Designing a minibinder for an actinomycete iron-sulfur protein

The target was a (2Fe-2S)-binding protein from Actinomycetes, or possibly one domain of it. Its site combined several beta strands and neighboring loops, with hydrophobic side chains lying among charged and polar ones.

Target sequence: MAHVLRQVTEDLILIAMGGRRVLAQADCPHRGGRLLFSHVNERTLRISCPLHLSSFDIVDGKVASGPACDPLRIHAVLPEEGELP

The starting design, a helical minibinder of 92 residues: QTFKERLKKLKEKIADKKERYFDFKDIMKDLDKEKSLSKKTKKKIKRIAKRQIKAYSKVFVNLLKQGMSKEVVLGILAFLAIDSILDYLDNQ

All structures and binding effects described here were computed rather than measured.

In the starting model, the binder's fourth helix laid I76, F79 and L80 across a patch that included target V8, L12 and L78. Its third helix reached target R21, H75 and L78. Salt bridges joined binder K17 to target E10 and D11, and binder D83 to target R6. Each round edited the current lead, the best design up to that point.

Round 1 tried A15P/R47F/L63W, which was predicted to impair binding. Binder L63 had rested against target H75, A15 had grazed target Q7 through E10, and R47 had no steady partner. The variant could not be placed confidently. Tryptophan may have been too bulky, or proline may have disturbed the first helix.

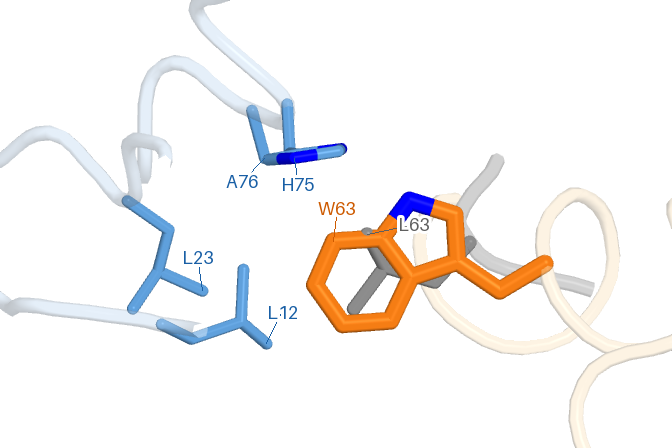
L63W near target L12, L23, H75 and A76, with the old side chain gray, the new one orange and target residues blue. In every panel, a dashed line is a polar contact in that particular model; the text goes by what most predictions agree on, which may be fewer bonds.

In round 2, K17R/V59A/D83E was also predicted to impair binding, and gave no reliable pose. Both salt-bridging positions kept their charge but grew longer, while alanine shortened a side chain that had touched target L78. Any of these could have spoiled the fit.

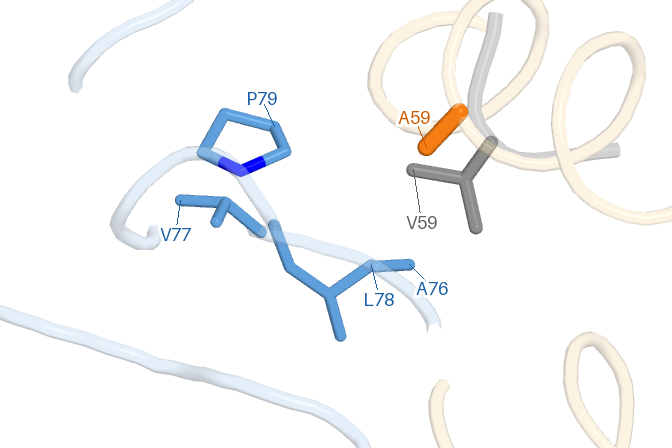
V59A beside target A76, V77, L78 and P79.

L63Q/I76L/L80F, in round 3, was predicted to impair binding. The edits reshaped the binder's contacts with target H75, the V8/T9/L12 patch and L78, respectively. With the pose uncertain, their separate effects were unknown.

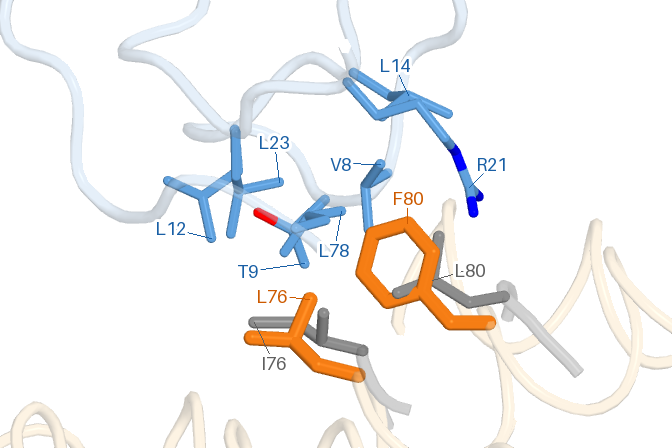
I76L and L80F among target V8, L12, L14 and L78.

Round 4 brought A15L/K17R/R51G, and predicted binding was about unchanged. The new leucine lay against target Q7, V8 and T9, but arginine lost lysine's salt bridges, and glycine gave up a faint touch on target L84. Gains and losses may have cancelled, or each may have mattered little. The edits were not kept.

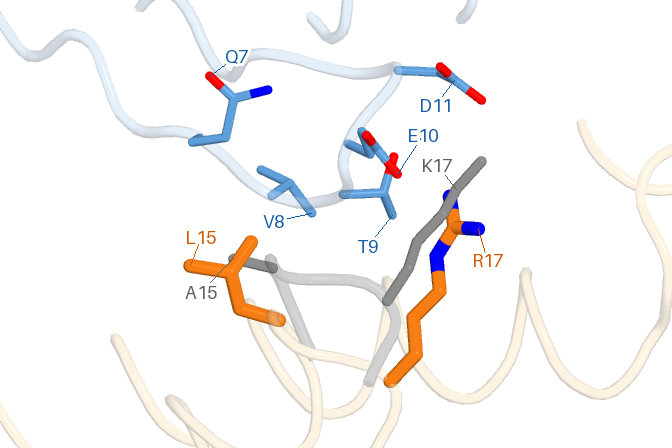
A15L and K17R along target Q7 through D11.

Round 5 made the single edit L63F, which was predicted to impair binding. Leucine had fitted against target H75, whereas phenylalanine yielded no dependable pose. Both are hydrophobic, so size or shape probably mattered at this spot on the third helix.

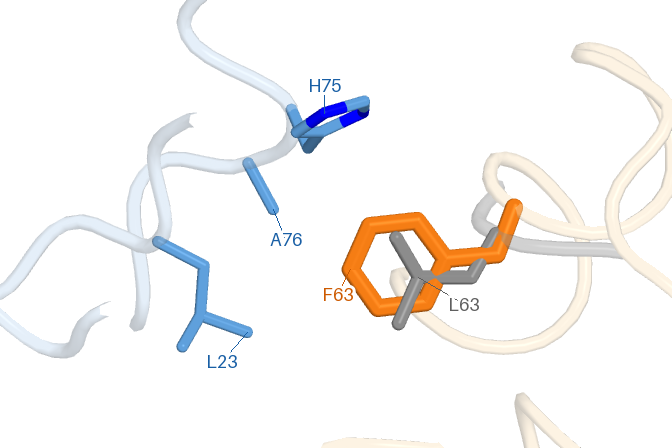
L63F next to target L23, H75 and A76.

R47Y/I48V/I76L followed in round 6 and was predicted to impair binding severely, leaving the pose unresolved. Of these binder residues, only I76 had made steady contact, with target V8, T9 and L12. Leucine branches differently and may have fitted poorly, although that edit was never tested alone.

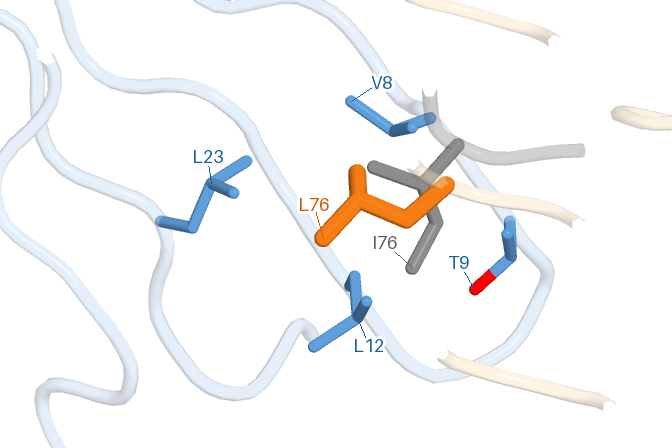
I76L facing target V8, T9, L12 and L23.

In round 7, L80V was predicted to impair binding greatly. Binder L80 had met target L78, and the variant had no convincing placement. Valine is shorter and less comfortable in a helix, so it may have failed to reach its partner or unsettled the fourth helix.

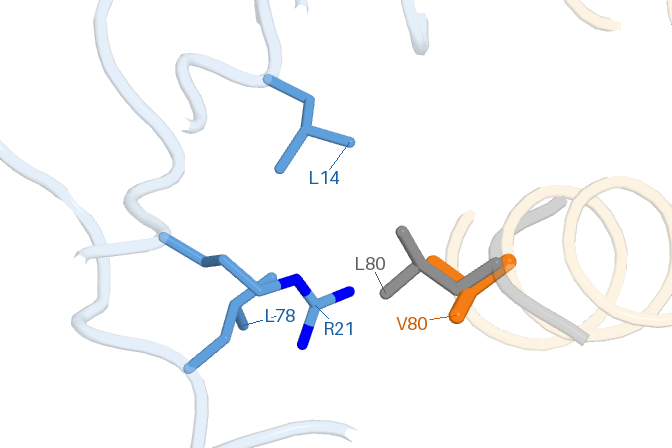
L80V laid onto the earlier pose, near target L14, R21 and L78.

Round 8 tested K11A, with essentially no predicted effect on binding. Binder K11, in the first helix, had sat near the likewise positive target R6, and alanine made no lasting contact. Removing that possible repulsion apparently offered little, and the starting design remained the current lead.

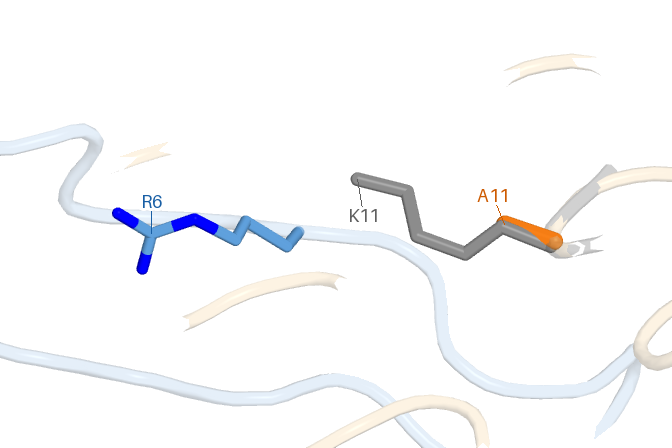
K11A near target R6.

K17G, in round 9, was predicted to improve binding greatly. The binder loop lost its lysine salt bridges to target E10 and D11, and the pose shifted. Binder R20 settled against target E10 with a backbone-to-backbone hydrogen bond, and binder I14 met target Q7, while binder D83 stopped pressing on target R6 but kept its salt bridge. Glycine itself had no steady contact, so its flexibility may have let its neighbors find a better fit. This became the current lead.

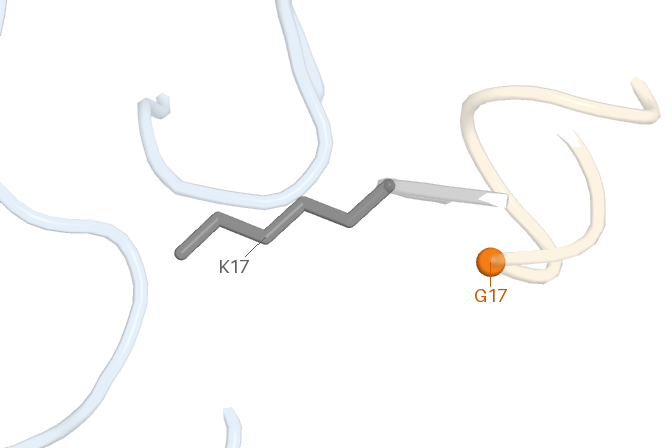
K17G with the old binder laid onto the new pose, and no target residue close enough to draw.

Round 10 added M68R and was predicted to impair binding sharply. In its loop, binder M68 had touched target L12 and H75. Arginine kept the first but traded the second for a salt bridge to target D11. The pose moved, giving the fourth helix new contacts while binder R20 lost its backbone bond to target E10 and binder I14 left target Q7. The losses seemingly outweighed the gains.

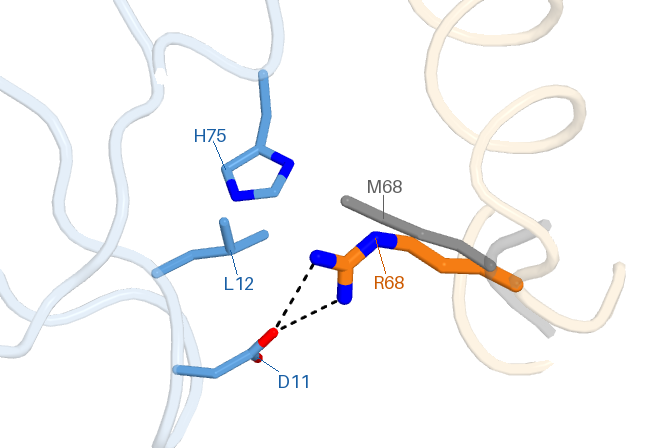
M68R with target D11, L12 and H75.

For R20I, in round 11, the prediction was strongly impaired binding, with no trustworthy pose. Binder R20 had held target E10 through packing, a salt bridge and the backbone bond. Isoleucine cannot form the salt bridge, and its branching may have altered the loop.

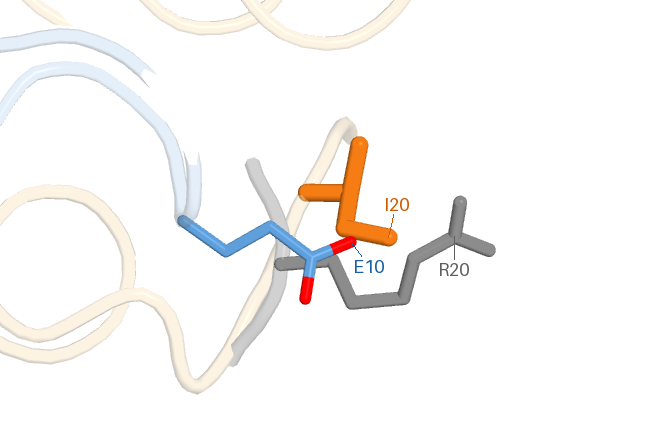
R20I laid onto the earlier pose, beside target E10.

Round 12 combined R20K/L63I/L80A, which was predicted to impair binding heavily and left the placement uncertain. Lysine preserved the charge that had faced target E10, and isoleucine reshaped the side chain at target H75. Shortening the partner of target L78 was a plausible cause given round 7, but was not isolated here.

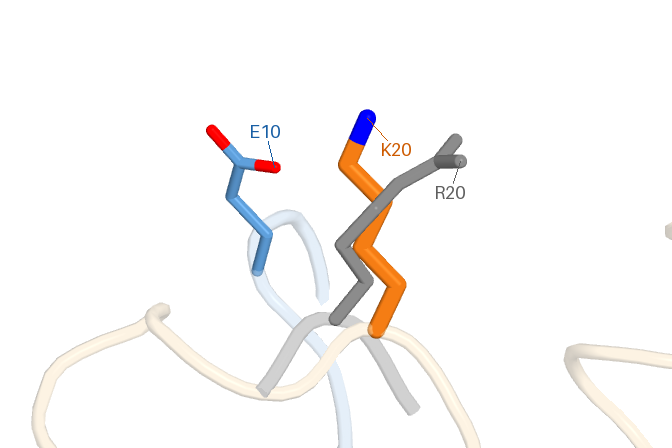
R20K near target E10.

I14N/R20F/A55G, in round 13, was predicted to impair binding by a wide margin. Binder position 14 exchanged target Q7 and V8 for T9, phenylalanine let go of target E10, and glycine only brushed target L84, where alanine had nestled. Binder Y21 also lost target T9, so the interface thinned in several places at once.

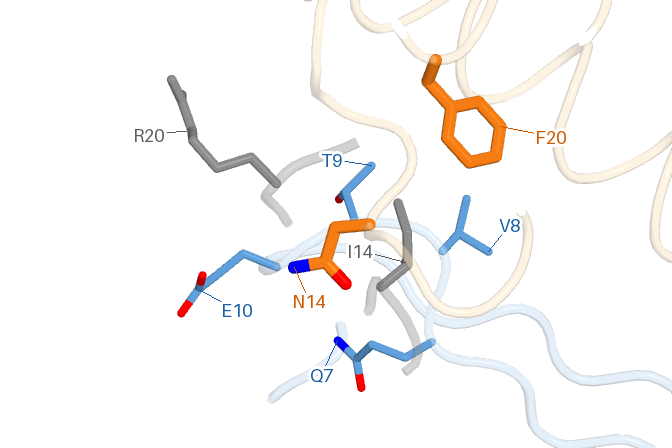
I14N and R20F along target Q7 through E10.

Round 14 introduced A15R/Y56W/L63E and was predicted to impair binding severely. No clear pose emerged. Tryptophan removed the tyrosine that had hydrogen-bonded to target R21, glutamate put charge where leucine had met target L23 and H75, and arginine added bulk near target Q7. Each could have contributed.

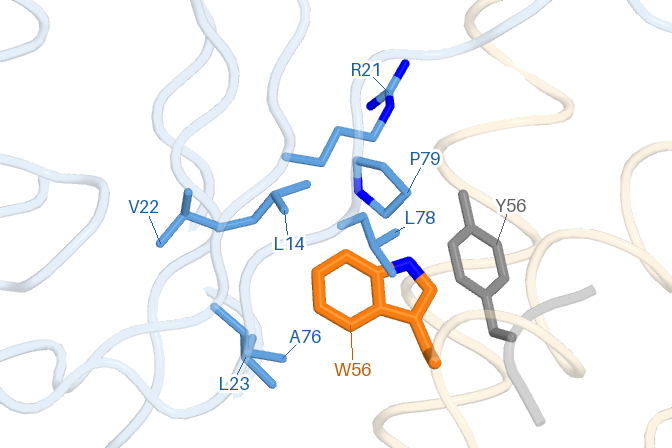
Y56W among target residues including R21, L78 and P79.

In round 15, L10I/K11Q/D83M was predicted to improve binding. Binder Q11 hydrogen-bonded to target R6, which alanine had not done, and binder M83 replaced the salt bridge to that arginine with hydrophobic contact on target L14. Binder position 10 stayed out of contact. Meanwhile, binder A15 took over the backbone bond to target E10 and, with binder F79, replaced I14 against target Q7. No edit could be credited alone, and all three entered the current lead.

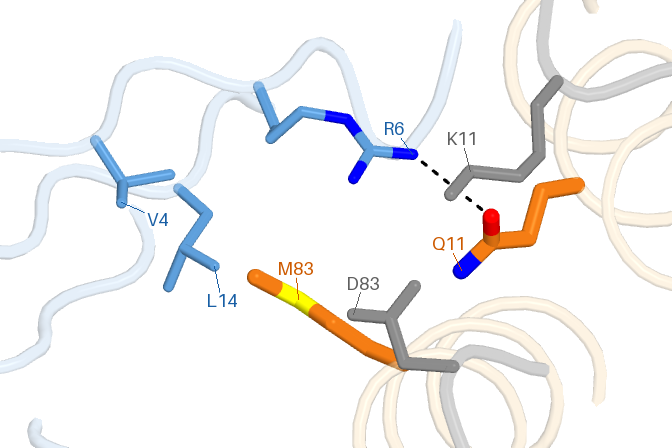
D83M and K11Q with target V4, R6 and L14.

Round 16 tried I14V/R47E/A55E, which was predicted to impair binding greatly. The contacts did not explain this: binder E55 gained packing on target L84 and P85, binder N62 bonded to the backbone of target H75, and the other edited positions changed little. Added negative charge may have been unwelcome near the target's acidic tail.

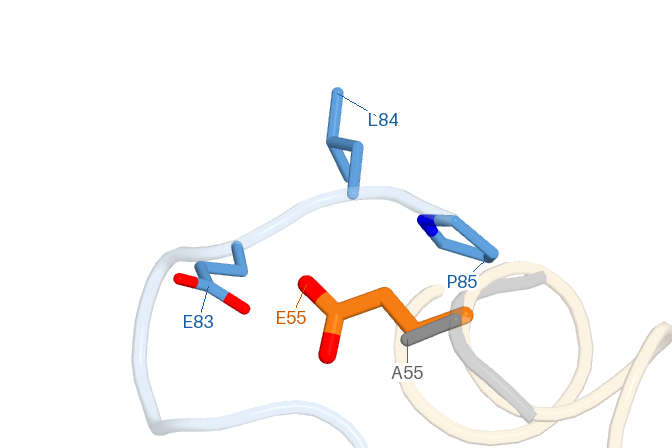
A55E beside target E83, L84 and P85.

D16N/Q52D/L74Q, in round 17, was predicted to improve binding and was kept. Binder N16 just grazed target E10, position 52 lost a faint touch on target E81, and position 74 had no steady contact either way. Removing a negative charge near target E10 might have helped, but the contacts offered no clear reason.

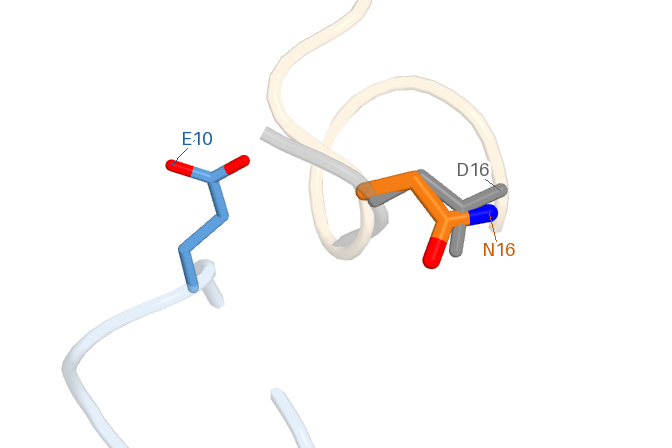
D16N near target E10.

The best design overall came from round 17 and carried L10I/K11Q/D16N/K17G/Q52D/L74Q/D83M. It had a confidently modelled interface and was predicted to bind far better than the start.

Final sequence: QTFKERLKKIQEKIANGKERYFDFKDIMKDLDKEKSLSKKTKKKIKRIAKRDIKAYSKVFVNLLKQGMSKEVVQGILAFLAIMSILDYLDNQ

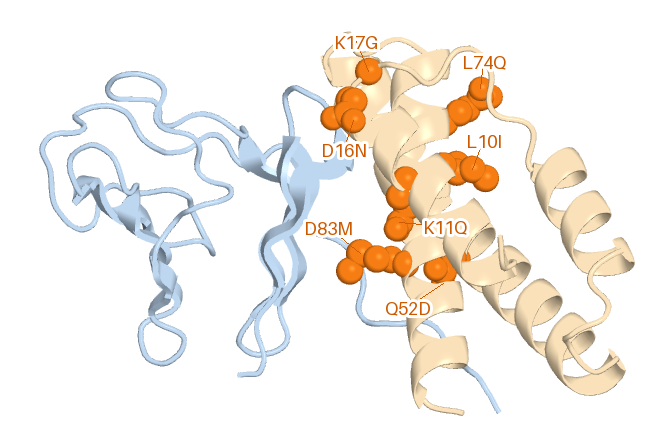
The final complex, with the target pale blue, the binder pale orange and side chains that differ from the start as orange spheres.

Against this target, the predictions favored a closely fitted hydrophobic center: binder L63 and M68 on target H75, binder V59 and L80 on target L78, and binder I76 and F79 over target V8. Single edits supported leucine at 63 and 80 and methionine at 68 over the replacements tried. Alongside them, binder Y56 and Q66 supplied hydrogen bonds to target R21 and H75, respectively.

At the edges, the predictions favored glycine at binder position 17 and a backbone hydrogen bond to target E10. A neutral hydrogen-bonding partner for target R6 at binder position 11 and a hydrophobic partner for target L14 at position 83 were favored as part of a group. The changes to avoid were an aromatic ring at binder position 63, a shorter side chain at 80, arginine at 68, a hydrophobic residue at 20 and, less certainly, extra glutamates facing the target's tail.